The starting design was a 63-residue minibinder whose two helices lay along the helices of a Streptomyces protein, a WXG100 family type VII secretion target.

Target sequence: MTITKIGDVTNHRALLQALNTIRAEVEARQEDVDNLAAWSGEMAERMRRIAEELKALNVDNYTVGNITMLGDLIDGQKTAADAYKNATDISVNQAESAARTAHRNHGRIQDAVDDADVPMATNTFYSAE

Starting binder sequence: MDEKELIKKAIKIAKEQEKILDRIEKNISSGDSDKDEIKELIKELEKSLKEFMKVLKELSKFL

In silico complex, binder last:
Amino acid sequence: MTITKIGDVTNHRALLQALNTIRAEVEARQEDVDNLAAWSGEMAERMRRIAEELKALNVDNYTVGNITMLGDLIDGQKTAADAYKNATDISVNQAESAARTAHRNHGRIQDAVDDADVPMATNTFYSAE
Amino acid sequence: MDEKELIKKAIKIAKEQEKILDRIEKNISSGDSDKDEIKELIKELEKSLKEFMKVLKELSKFL
């Protein structure tokens, strides 16, 4: 879709407002996904504990094996939530870079930089911490 | 269904899973464990996890 030219100041404000809206929506989704990951991790630990308790109660091996397998599936649930969050972080960083570039070029309308697949996370500057 | 609603659905299912685990743990700790109820709760948990995996598959389409 072609960016509509209405006026340099108006286009700049519209871009910043759209970015802030997208950021707020992504941050809300990321909070929900973080909660989901934390719940999944906690539930996996609880299921492992339950499996041991059922074993001690002489519950049949099939039932114990089933809840053990379900614990492994919940770990996959946590992994999927973490992966989703990482993907959305990359998209937000790319949108923020494009907005900063547009801001520096005040008075000019520029298409958002193509979603250049430059994984900023893999270009980690080692934390001195 | 959009991405936001899928995430909300995933959270709802996760909360149902937590309630099922609460019931299993309560049964174990009651001092006279009902093994048949525990088995039924584990079946409910399995069903809930299958529904959760379907939601994750739908969400992956947005990545």

The binder's first helix ran past target W39, M43 and I50, forming salt bridges with target R29 and R46. Its second helix covered target L70, I74 and Q77, and its terminal loop reached target Y84 and A87. All structures and outcomes described here are computed predictions, untested by experiment.

## Design 1

I38→Q + L56→T, both in the second helix, was computed to be unfavorable. The original side chains had rested on target L54 and on target Q77 and A80, respectively, whereas their replacements only grazed L54 and Q77. Binder K39 also lost its salt bridge to target D60. The polar substitutes probably covered these surfaces less well.

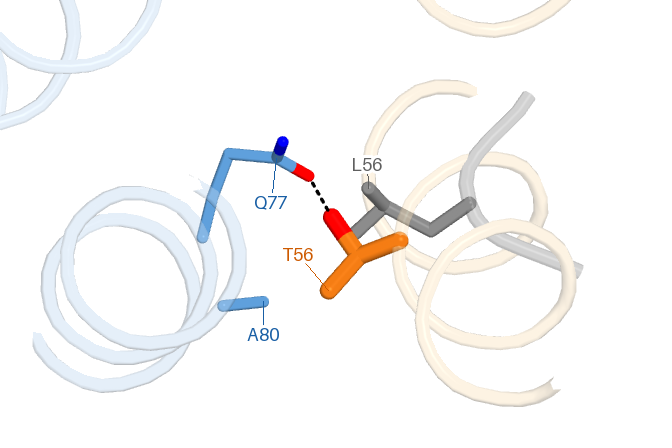
L56→T beside target Q77 and A80, with the old side chain gray, the new one orange and target residues blue. Here and below, any dashes link polar atoms that lie close in one sampled model; only those that persist from model to model count as bonds in the text.

## Design 2

L21→M + E25→Q, in the first helix, was predicted to be tolerated, without gain. Methionine preserved leucine's contacts with target M43, R46 and M47. Glutamine stayed against target I50 and exchanged the R46 salt bridge for a hydrogen bond, suggesting that position 25 did not require a charge.

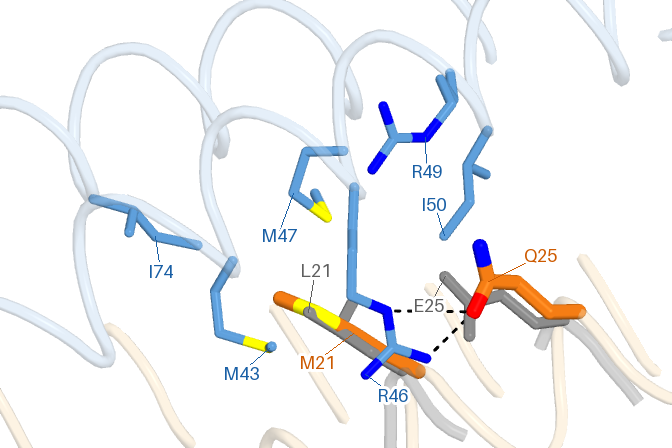
L21→M + E25→Q among target M43, R46, M47 and I50.

## Design 3

L21→K + L49→A left the prediction essentially unchanged. Lysine still lay against target M43 and M47, presumably through its hydrocarbon stem, but brought positive charge near target R46, whose salt bridge to binder D22 disappeared. In the second helix, alanine touched target L73 in place of L70 and I74.

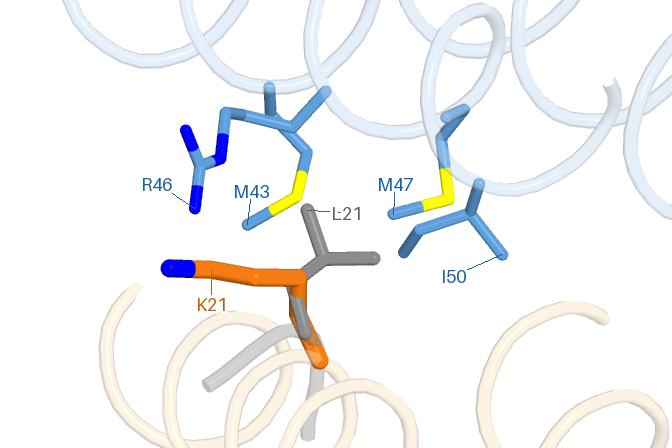
L21→K with target M43, R46, M47 and I50.

## Design 4

I28→L + L63→R was computed to be neutral. Leucine, late in the first helix, retained target I50 and E53 but released L54. The terminal arginine left target Y84 and only brushed A87, so some packing at these ends appeared dispensable.

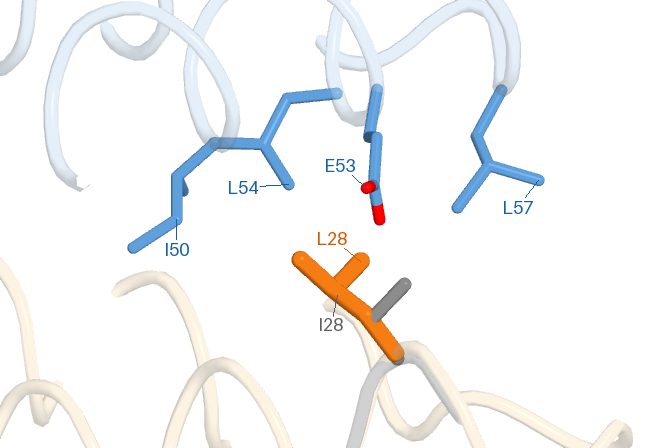
I28→L near target I50, E53 and L54, with the old binder overlaid on the new pose.

## Design 5

E25→I + L59→M gave a predicted loss. Binder E25 had paired with target R46 and touched I50, while L59, in the second helix, had scarcely reached target Y84. Isoleucine cannot offer arginine a polar partner, which may have mattered, but the new complex was too uncertain for its contacts to be interpreted.

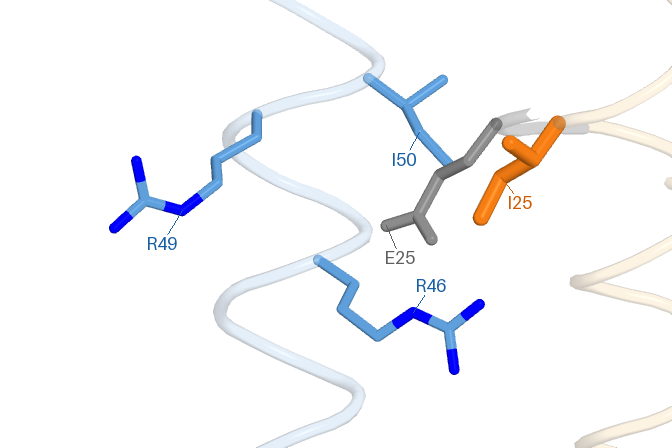
E25→I near target R46, R49 and I50.

## Design 6

The first-helix replacements E3→F + I11→H were predicted to be tolerated. Phenylalanine leaned on target R29, giving up glutamate's salt bridge there and its hydrogen bond to target Y84. Histidine found no lasting partner where isoleucine had met target D32 and W39, and binder Q17 lost its hydrogen bond to target Q77. New packing elsewhere, including binder A10 on target L36, may have compensated.

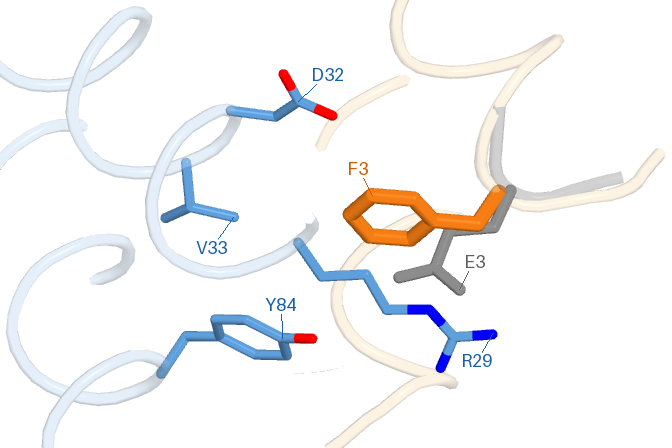
E3→F near target R29 and Y84, with the old binder superimposed on the new pose.

## Design 7

E3→Y + I7→V was predicted to be damaging. Both original residues had touched target R29 and Y84; tyrosine kept only R29, and valine shifted to target D32. Uncovering Y84 from both positions was a plausible cause, although neither replacement was examined alone.

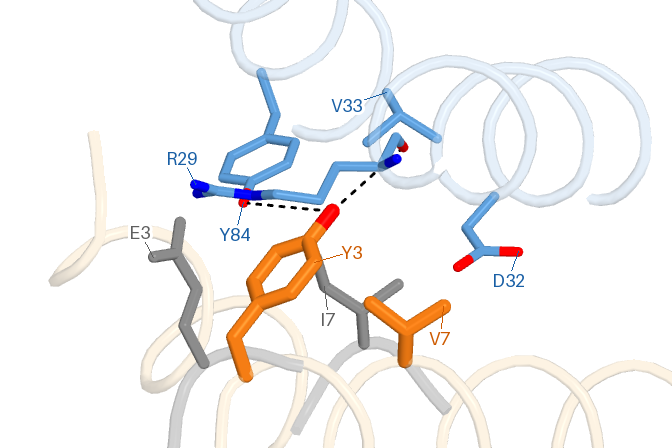
E3→Y + I7→V with target R29, D32, V33 and Y84.

## Design 8

A predicted loss followed K15→W + I28→K. In the first helix, tryptophan made less contact with target W39 than lysine had. Binder K28 gained a salt bridge to target E53 and reached L57, but abandoned I50 and L54. The added ion pair apparently did not repay the lost packing.

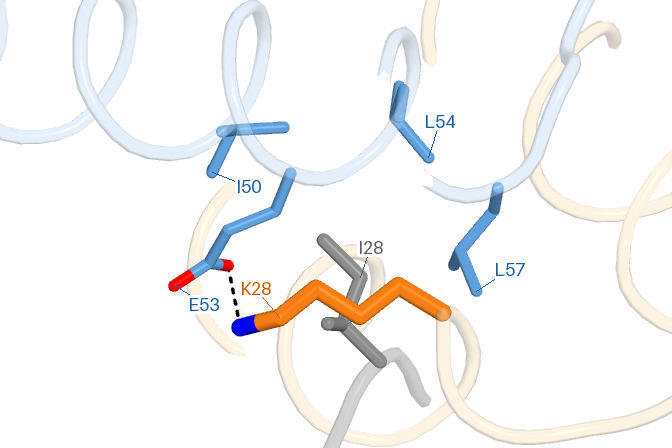
I28→K among target I50, E53, L54 and L57.

## Design 9

I11→H + L21→W was computed to be unfavorable. Histidine traded target W39 for L36, while tryptophan added target I50 to leucine's contacts. Binder Q17 disengaged from target M43 and Q77, but that had also happened in the tolerated Design 6. Since that design shared H11, suspicion fell on tryptophan's bulk, though the contacts did not settle the matter.

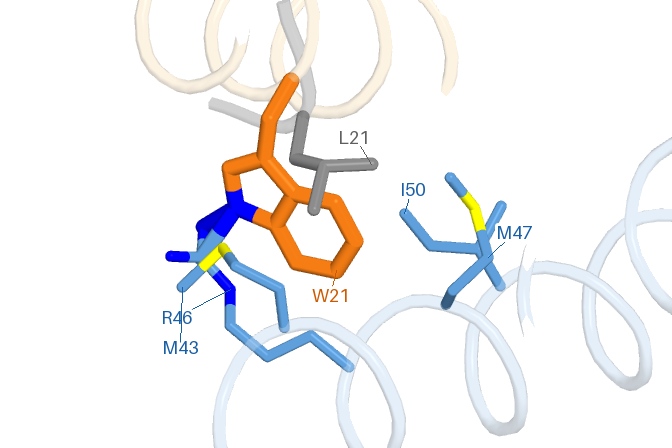
L21→W against target M43, R46, M47 and I50.

## Design 10

I11→V + L49→R was predicted to be advantageous, and it succeeded the starting sequence as the working design. Valine kept target W39 and exchanged D32 for the nonpolar L36, while binder I7 picked up D32. Arginine kept target I74 and moved from L70 to L73. It formed no salt bridge, so any contribution probably came from packing its long side chain.

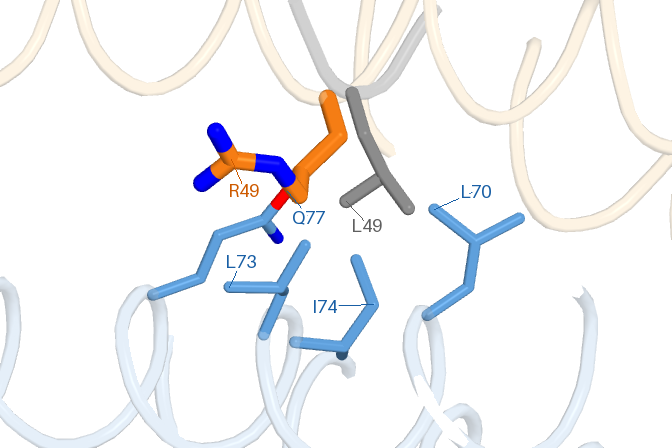
L49→R alongside target L70, L73, I74 and Q77.

## Design 11

E3→M + M53→L produced a large predicted loss against the new working design. Methionine at position 3 still touched target Y84 but lacked the hydrogen bond to it and the salt bridge to target R29. In the second helix, leucine failed to maintain M53's contact with target Q77. Because Design 6 had tolerated losing E3, position 53 may have accounted for much of the damage.

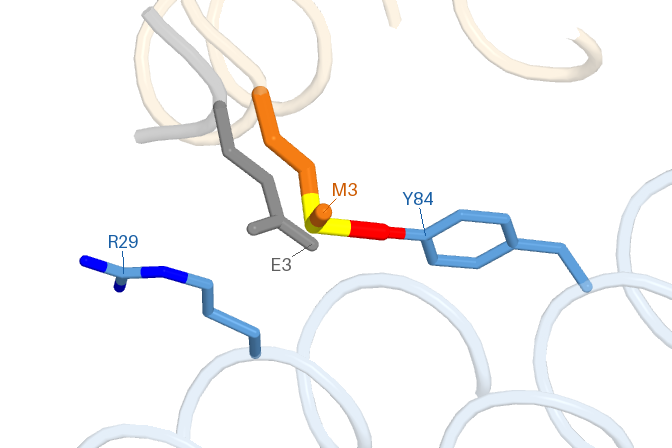
E3→M beside target R29 and Y84.

## Design 12

E18→M + I28→V brought a predicted gain, and both replacements were carried forward. Glutamate, midway along the first helix, had only skirted target M43 and R46; methionine settled against W39 and M43, a natural setting for a flexible nonpolar chain. Valine retained only target L54, and binder K39 lost its salt bridge to target D60. The new packing at position 18 therefore seemed the likelier benefit, though it was not isolated.

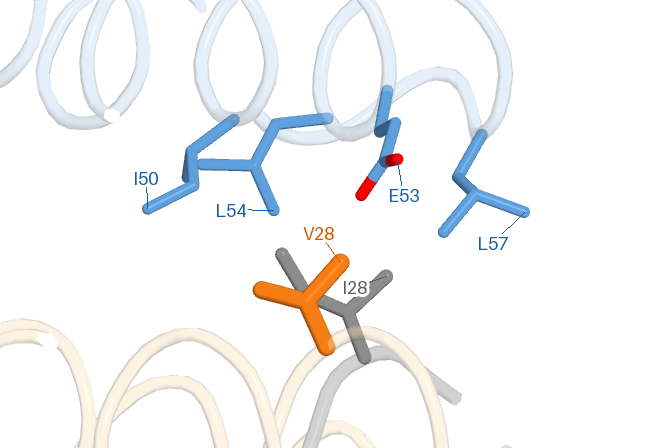
I28→V near target I50, E53, L54 and L57.

## Design 13

Q17→E + L21→D was predicted to be severely damaging. In the first helix, Q17 had hydrogen-bonded to target Q77, and L21 had covered target M43, R46, M47 and I50. No reliable arrangement emerged for the new complex. Burying carboxylates against this largely nonpolar patch was probably costly.

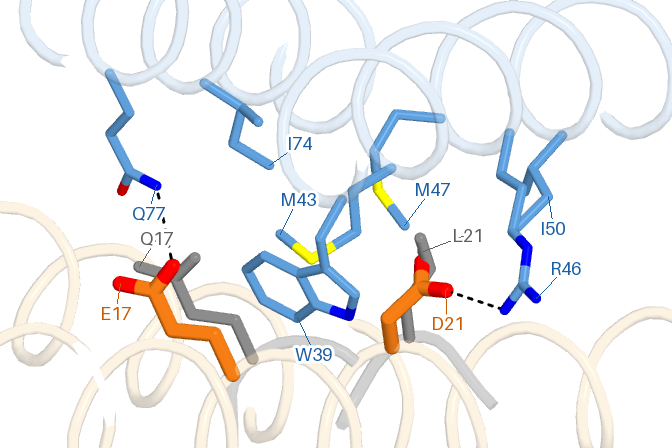
Q17→E + L21→D with target M43, R46, M47, I50 and Q77.

## Design 14

E25→D + F52→L made little predicted difference and was not retained. Aspartate preserved the salt bridge to target R46 and the contact with I50, although it sat near the like-charged target E53. In the second helix, leucine kept phenylalanine's contact with target Q77 but no longer reached L36. Added packing by binder I7 on target V33 and Y84 may have offset this.

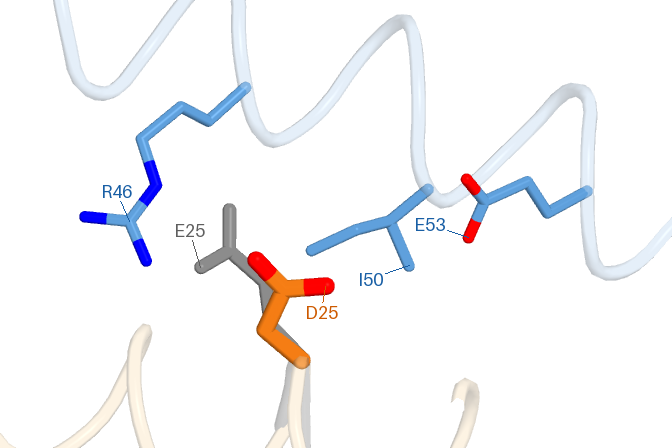
E25→D beside target R46, I50 and E53.

## Design 15

A14→N + L63→V was computed to be favorable and became the working design. Where alanine in the first helix had touched only target W39, asparagine also met L36 and hydrogen-bonded to S40. The terminal valine kept target Y84 and A87 and added T88. Either the amide's pairing with a hydroxyl or the broader terminal packing could have helped.

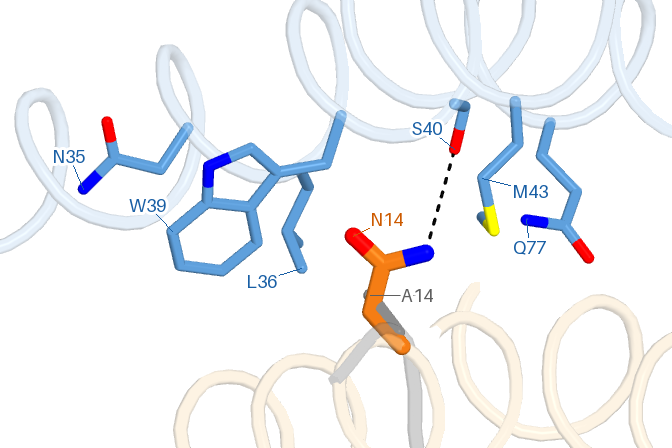
A14→N among target L36, W39 and S40.

## Design 16

Q17→K + M18→K was computed to be strongly unfavorable. K17 reproduced glutamine's contacts with target M43 and Q77, but K18 held only target W39, releasing M43. Nearby, binder V11 lost target W39, and binder N14 lost its hydrogen bond to target S40. Adjacent positive charges probably unsettled this mostly nonpolar region.

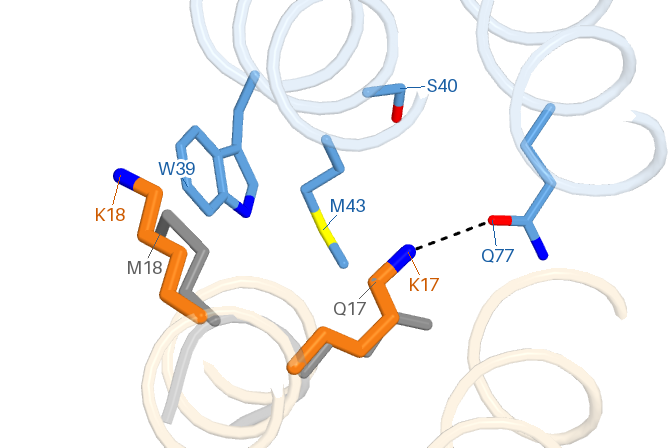
Q17→K + M18→K with target W39, S40, M43 and Q77.

## The final design and the target's preferences

Design 15 was the best overall, combining I11→V + A14→N + E18→M + I28→V + L49→R + L63→V. It showed a large predicted gain over the start, with a confidently modelled interface.

Final binder sequence: MDEKELIKKAVKINKEQMKILDRIEKNVSSGDSDKDEIKELIKELEKSRKEFMKVLKELSKFV

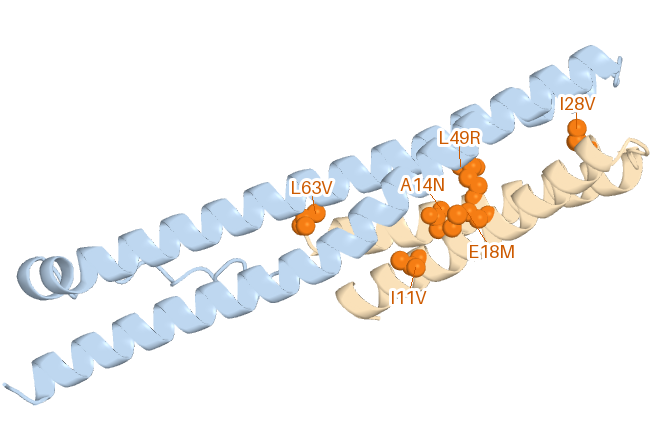
The final complex, with the target pale blue, the binder pale orange and side chains that differ from the start as orange spheres.

Because replacements came in pairs, preferences at single positions remain inferences. The predictions favored nonpolar side chains of modest bulk at binder positions 11, 18 and 21, covering target L36, W39, M43 and M47, with neutral amides at 14 and 17 hydrogen-bonding to target S40 and Q77. Acids at binder positions 3, 22 and 25 complemented target R29 and R46, although glutamine also served at 25. Valine suited positions 28 and 63, while the long side chains of binder R49 and M53, together with L56, covered the target surface from L73 to A80.

The predictions disfavored paired acids at binder positions 17 and 21 and paired lysines at 17 and 18. They also argued against designs carrying tryptophan at 21, isoleucine at 25, or polar residues in place of the nonpolar packing at 28, 38 and 56.